The target, an outer membrane lipoprotein-sorting protein from Bacteroidota, had this sequence: MKIARIAIALLISTTAAFAQPTNKQAKQLLADASAKLKSYSTIYIGFDYSFVNEKAGVTQNEKGTIAIKGDDYHFNFMGIEQIRSGSKLYTILKEDEEVQITEYVEGEDQGLTPSSILNLYQDGYSYKMGLPGKDDGVKIQKVMLKPIASEEIKEIEIGIEKETKKVAYIKQTGTNGTVTTFNITTFEPNKKLPANHFKFVKSDYPGYYIAD

The starting design, a 94-residue minibinder, had this one: NRKYSMKALEELAQKLRAAGKKAREGIKMAKDLGNDELKEQLEERNLGLVDVYVLVKNRGPELSNEEIDESIEEYEKLKKEVDEVVEKVKEAGQ

Folding the sequences together gives this model.
């Protein structure tokens, strides 16, 4: 079993025909948000993760961070740390003091990824402007994505700050009534990060088992 | 309907970690013996255990019953293989 080392559970990928109509305003808003994200040399994101399955009585709340520089990233979630540095993916299991080194393979990622954060427009969904709202007192424009063909996803709601075009949250509702939410709590574009933040530095992990 | 509790998922994650620890202990023994073949066999299984652990740890609540069943099956297969190779390593060191 090969796992695309992405710990965030939103799955956004599909292929659709070019003739799929969608709300032009919603597509433009997502395009503008994506373009602004891509304009930064680095992005540092802190997030709250929430998963709710009321029928099963399951609730999970966690925190994580993602730093992005071009194609490279540094991800921390639930005690698992992942560093993408060029063609290599370093999976660091802190509790076990273990590092696995694998090849990064594009397209094997699942759920919310650094790439999906940067590319909010997706084939295979219809797009509509949702109702305006607020998140922590900031004016939000909701964008509603409905999959053209999915048995698992009912809809995705992206909340975008009206004035800055910053993504505030991504909420996925499953057909089974599950709700997964990523709330962006920290957003620091062009943050000054340590020189080796997007590299694996072995001396930072003394005594770890390193499989290479 | 969901078949697996959060407790069951936590137990699976701990089983995966325990099997991984046993694999890494065997890797150290095989390395000390200079037995690259047994070392590599355990390294392959350990990587497989890490793959399943990451999936279960980070996405367990979101996995379908079928995906959890597949994860349990993969765990059982990998654990059995680790146990078998570790016994070969112990016998080689006697």
């Amino acid at each position: 079993m090969k796992i695309a080392r992405i710990a965030i559970a939103l799955l956004i990928s599909t292929t659709a025909a070019f003739a799929q109509p969608t709300n032009k305003q919603a597509k433009q808003l997502l395009a503008d948000a994506s373009a602004k994200l891509k304009s930064y040399s680095t992005i540092y994101i802190g997030f709250d993760y929430s998963f709710v399955n009321e029928k099963a009585g399951v609730t999970q709340n966690e925190k994580g961070t993602i730093a992005i520089k071009g194609d490279d990233y540094h991800f921390n979630f639930m005690g698992i740390e992942q560093i993408r540095s060029g063609s290599k993916l370093y999976t660091i299991l802190k509790e076990d003091e273990e590092v696995q080194i694998t090849e990064y393979v594009e397209g094997e990622d699942q759920g919310l990824t650094p790439s999906s954060i940067l590319n909010l427009y997706q084939d295979g969904y219809s797009y509509k402007m949702g109702l305006p709202g607020k998140d922590d007192g900031v004016k939000i424009q909701k964008v509603m994505l409905k999959p053209i063909a999915s048995e698992e996803i009912k809809e995705i709601e992206i909340g975008i700050e009206k004035e800055t075009k910053k993504v505030a949250y991504i909420k996925q509702t499953g057909t089974n009534g599950t709700v997964t939410t990523f709330n962006i709590t920290t957003f620091e574009p062009n943050k000054k990060l340590p020189a080796n933040h997007f590299k694996f530095v072995k001396s930072d992990y003394p005594g770890y088992y390193i499989a290479d | 309907n969901r078949k697996y509790s959060m407790k069951a998922l936590e137990e699976l994650a701990q089983k995966l970690r325990a099997a991984g620890k046993k694999a890494r202990e065997g890797i150290k023994m095989a390395k000390d013996l200079g037995n690259d073949e047994l070392k590599e066999q355990l390294e392959e299984r350990n990587l497989g255990l890490v793959d399943v652990y990451v999936l279960v740890k980070n996405r367990g609540p979101e996995l379908s019953n079928e995906e959890i069943d597949e994860s349990i099956e993969e765990y059982e297969k990998l654990k059995k293989e680790v146990d078998e190779v570790v016994e070969k390593v112990k016998e080689a060191g006697q």

The site lay mostly on the target's strands. One part, around Glu95, Asp96 and Glu98, was acidic; another offered the hydrophobic side chains of Phe51, Phe77, Ile80 and Leu93. The binder faced them with its first two helices. All structures and binding effects described here were computed, not measured in a laboratory.

Trial 1 swapped arginine 24 to leucine in the binder's first helix. The arginine had rested against the target's Glu98 and Tyr209, forming a salt bridge with the former. The variant's predicted binding was far weaker than that of the running best, the starting design. Leu24 still touched both residues, but the bridge was gone, the binder shifted, and its Pro61 lost contact with the target's Gln60. Packing alone apparently could not replace the charge pair.

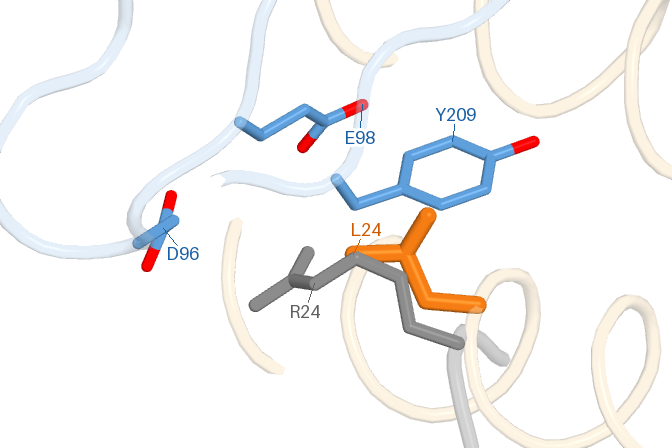
Arginine 24 to leucine, with the old side chain gray, the new one orange, and the target's Asp96, Glu98 and Tyr209 blue. In every panel, a dashed line is a polar contact in that particular model; some don't hold up in repeat predictions, and the text doesn't count them.

Trial 2 changed leucine 47 to glutamate in the second helix, where the leucine had lain against the target's Gln100. Versus the running best, the variant was predicted to be much the weaker binder. Glu47 kept that contact, while the binder's Glu43 now sat near the target's Asp212, a like charge. Added negative charge may have been unwelcome on a face that approached acidic residues.

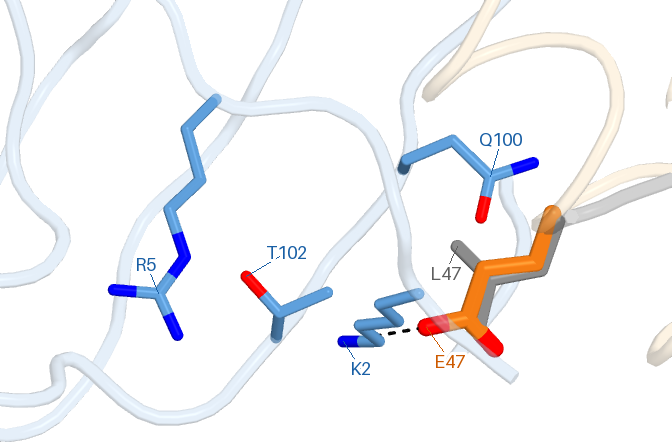
Leucine 47 to glutamate, with the target's Lys2, Arg5, Gln100 and Thr102.

Trial 3 swapped arginine 24 to histidine, again replacing the salt-bridge partner of the target's Glu98. In the model, this produced far looser binding than the running best. His24 touched Glu98 and Tyr209 and hydrogen-bonded to Glu98, and the binder's Glu43 gained a hydrogen bond to Tyr209. Histidine is short and mostly uncharged, so these bonds were probably a poor substitute for an ion pair.

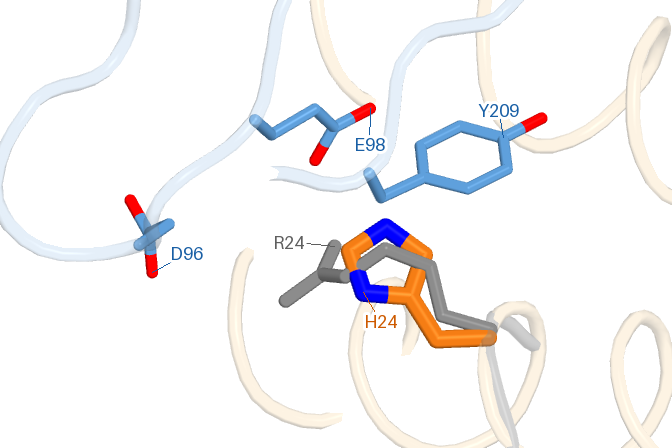
Arginine 24 to histidine, with the target's Asp96, Glu98 and Tyr209.

Trial 4 changed asparagine 46 to phenylalanine. From the second helix, the asparagine had hydrogen-bonded to the target's Glu98. The variant was computed to be a far weaker binder than the running best. It could not be placed reliably on the target, so its contacts were unknown. A bulky ring unable to donate that bond plausibly fitted badly beside the carboxylate.

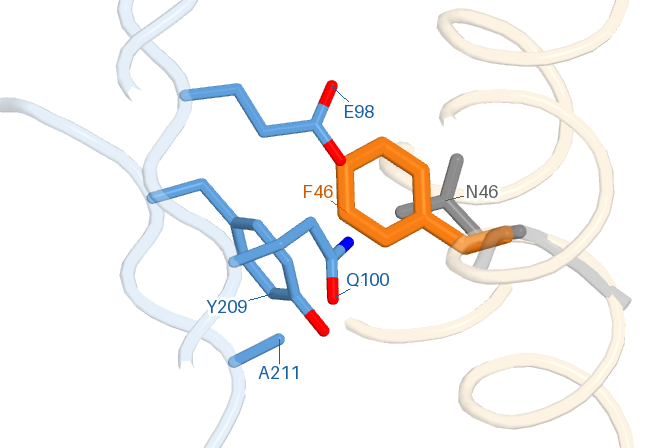
Asparagine 46 to phenylalanine, laid onto the earlier design's pose, with the target's Glu98, Gln100, Tyr209 and Ala211.

Trial 5 swapped leucine 47 to glycine, removing the side chain that met the target's Gln100. The predicted verdict was neutral, and the running best kept its leucine. Gly47 only grazed Gln100. That packing therefore seemed dispensable, which suggested that glutamate had suffered for what it introduced there.

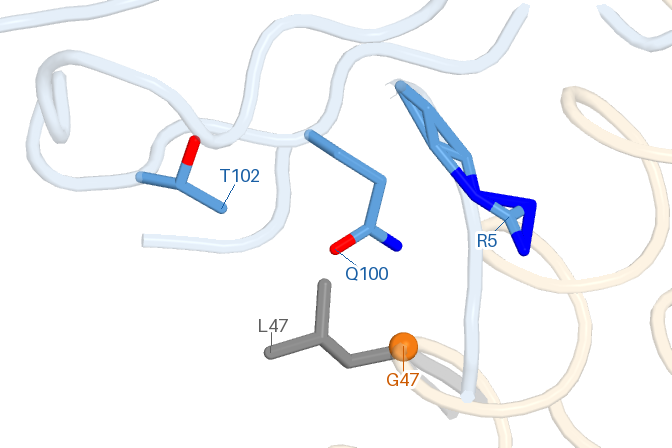
Leucine 47 to glycine, with the target's Arg5, Gln100 and Thr102.

Trial 6 changed leucine 16 to isoleucine at a first-helix position with no lasting target contact. The swap left the binder's modelled hold far looser than that of the running best. Ile16 made no lasting contact either, yet the binder shifted on the target. The contacts did not explain the loss, though isoleucine's branching near the backbone may have disturbed the helix or its packing.

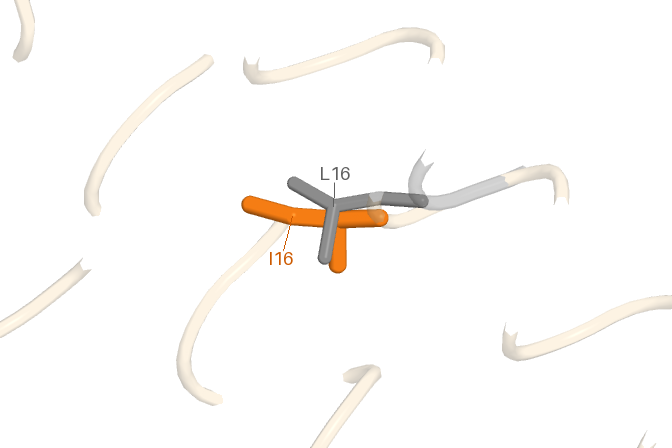
Leucine 16 to isoleucine, with no target residue near enough to be drawn.

Trial 7 swapped arginine 24 to lysine, opposite the target's Glu98 and Tyr209. Predicted binding was on par with that of the running best, and arginine stayed. Lys24 touched both residues and preserved the salt bridge. Set beside leucine and histidine, it pointed to a positive charge on a long side chain as the feature that mattered.

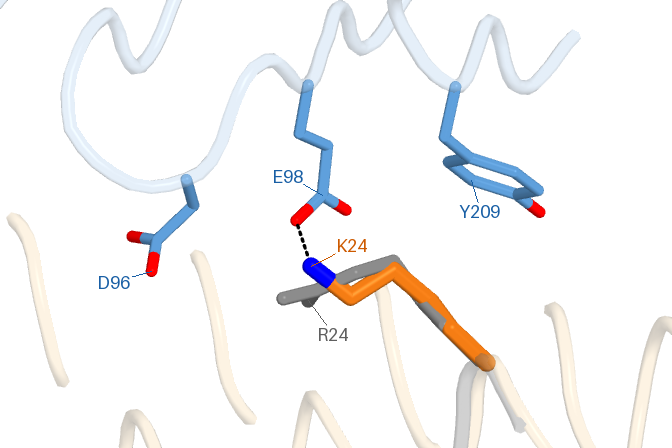
Arginine 24 to lysine, with the target's Asp96, Glu98 and Tyr209.

Trial 8 changed glutamate 62 to glutamine in the second helix. The glutamate had touched the target's Ala9 and Phe51 and hydrogen-bonded to Tyr49. Versus the running best, the variant was predicted to be the stronger binder, and the swap was carried forward. Gln62 retained the Tyr49 bond and the Phe51 contact, though not Ala9, while the binder's Glu67 came near the like-charged Glu152 of the target. A neutral amide probably cost less to shield from water beside an aromatic ring.

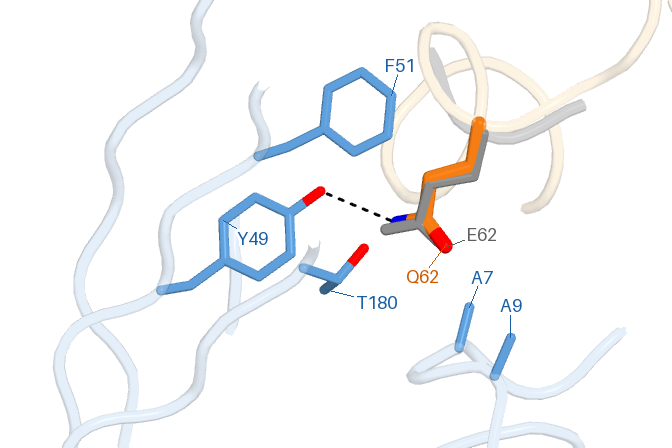
Glutamate 62 to glutamine, with the target's Ala7, Ala9, Tyr49, Phe51 and Thr180.

Trial 9 swapped aspartate 51 to methionine in the second helix, where the aspartate had touched the target's Ile3. Compared with the running best, this produced far looser computed binding. Met51 met Ala4 instead, and the binder moved, its Ile27 and Leu47 parting from the target's Tyr209 and Gln100, respectively. The longer side chain may have favored a placement that sacrificed those contacts.

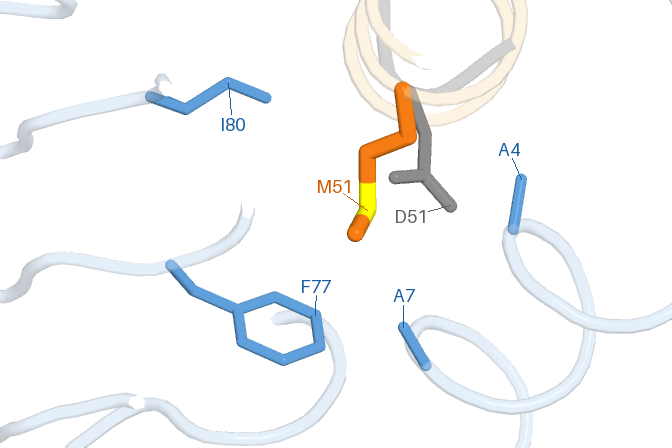
Aspartate 51 to methionine, with the old binder laid onto the new pose beside the target's Ala4, Ala7, Phe77 and Ile80.

Trial 10 changed asparagine 58 to arginine. In the running best, this second-helix asparagine had only brushed the target's Ile6, Ala7, Tyr49, Phe77, Met78 and Ile80. The variant was predicted to be a stronger binder and became the running best. Arg58 lay against Phe75, Phe77, Met78 and Ile80, and hydrogen-bonded to Gln82 and the backbone of Phe77 and Ile80. The binder's Tyr53 also gained contact with the target's Ile80, and its Arg59 with Gln110. Arginine likely suited this spot because its long stem could cover hydrophobic groups while its tip reached hydrogen-bond acceptors.

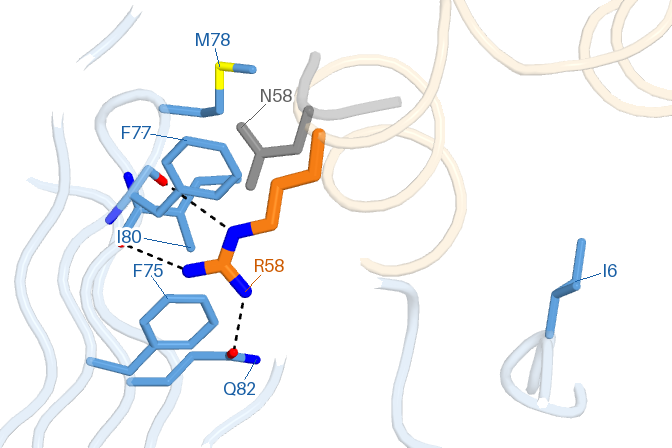
Asparagine 58 to arginine, with the target's Ile6, Phe75, Phe77, Met78, Ile80 and Gln82.

Trial 11 swapped aspartate 51 to leucine. With Arg58 and Gln62 in the binder, the aspartate no longer touched the target consistently. The computed verdict was neutral, and the swap was not kept. Leu51 found no regular partner either. Because methionine had been tried in a different design, the contrast could not be assigned to side chain alone.

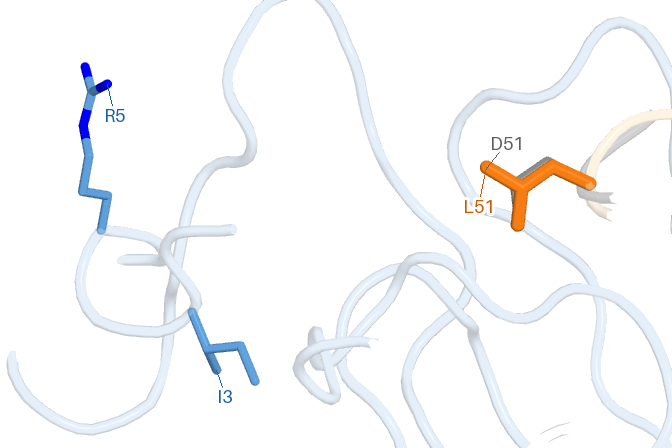
Aspartate 51 to leucine, with the target's Ile3 and Arg5.

Trial 12 changed glutamate 81 to glutamine at a third-helix position without stable target contact. This left the predicted hold about as it was, and the running best stood. Gln81 also stayed clear of the target, presumably why the exchange that had helped at position 62 did little here.

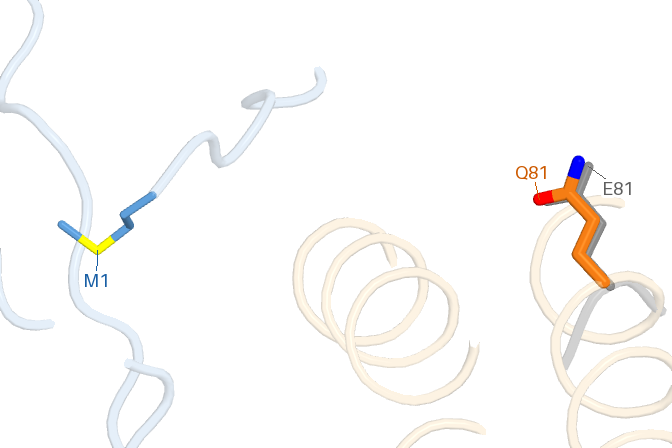
Glutamate 81 to glutamine, with the target's Met1.

Trial 13 swapped glutamate 43 to aspartate in the second helix, where the glutamate had just skimmed the target's Tyr209. Modelled binding was on par with that of the running best, which was retained. Asp43 hydrogen-bonded to Tyr209, but that bond may merely have replaced one to water.

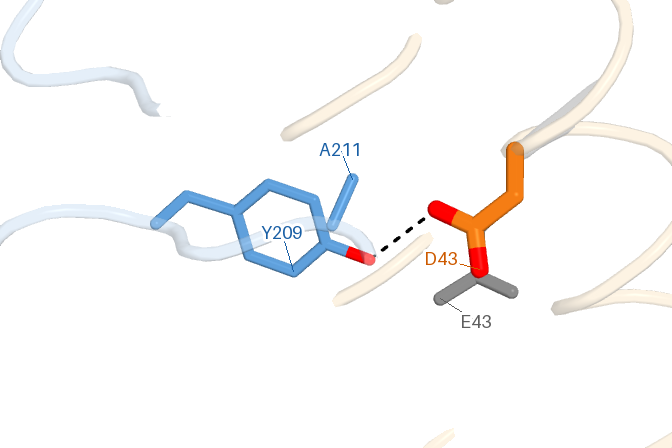
Glutamate 43 to aspartate, with the target's Tyr209 and Ala211.

Trial 14 changed glutamate 74 to leucine in the third helix, where the glutamate had no persistent target partner. Versus the running best, the variant was predicted to bind about equally well, and it was set aside. Leu74 also lacked a partner, so its hydrophobic surface apparently had nothing on the target to cover.

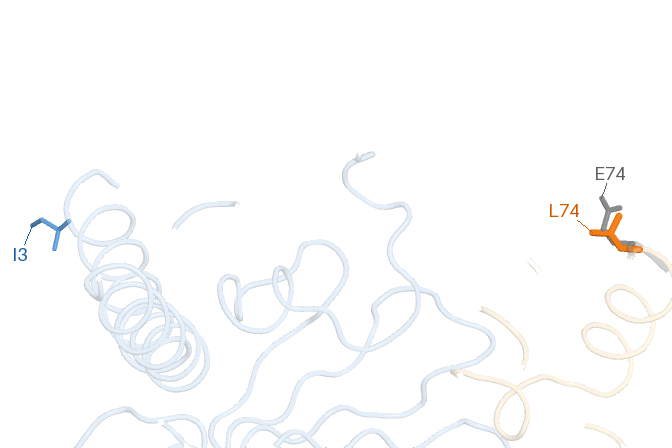
Glutamate 74 to leucine, with the target's Ile3.

Trial 15 swapped glutamate 44 to aspartate at a second-helix position that made no sustained target contact. This produced predicted binding roughly equivalent to that of the running best, and was not adopted. Asp44 kept the charge and remained unengaged, which probably left the interface little altered.

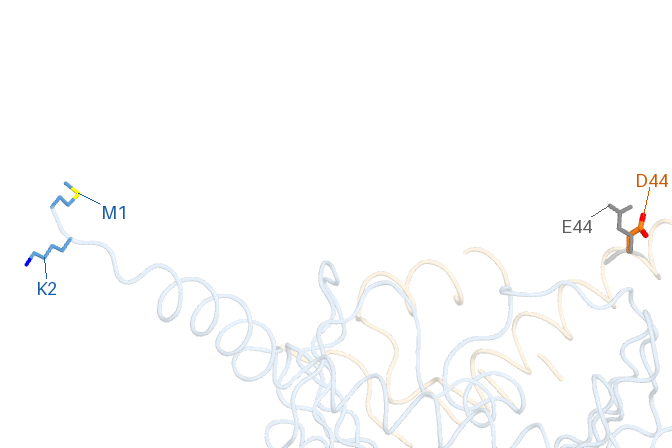
Glutamate 44 to aspartate, with the target's Met1 and Lys2.

The best design overall carried two swaps, glutamate 62 to glutamine and asparagine 58 to arginine. It was predicted to bind far better than the start, through a confidently modelled interface. Its sequence was: NRKYSMKALEELAQKLRAAGKKAREGIKMAKDLGNDELKEQLEERNLGLVDVYVLVKRRGPQLSNEEIDESIEEYEKLKKEVDEVVEKVKEAGQ

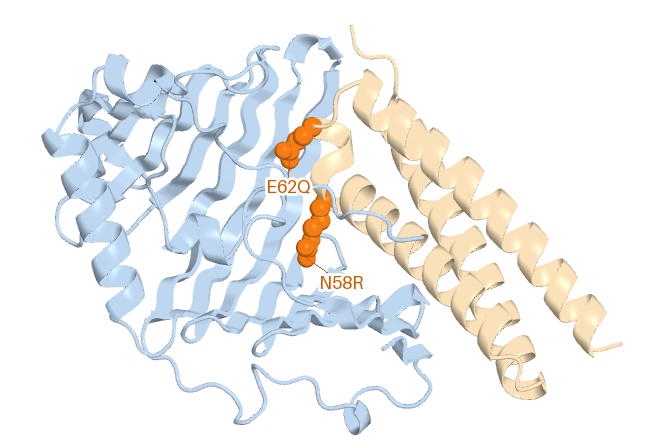
The final complex, with the target pale blue, the binder pale orange, and the binder's Arg58 and Gln62 as orange spheres.

The predictions favored a binder that answered both parts of the site. Facing the target's Glu98, they favored arginine or lysine at binder position 24 and the small hydrogen-bonding asparagine at 46. Among the target's aromatic residues, they favored arginine at 58, which combined packing with hydrogen bonds, and neutral glutamine at 62. The binder's Arg17 paired with the target's Glu95 and Asp96, and its Val50, Tyr53, Val54 and Lys57 together covered Leu93 and Ile80, although none of these positions was varied.

The predictions disfavored losing the charge at 24, or placing phenylalanine at 46, glutamate at 47, isoleucine at 16 or, in the design where it was tried, methionine at 51. The swaps at 43, 44, 74 and 81, on or beyond the edge of the interface, offered no predicted advantage.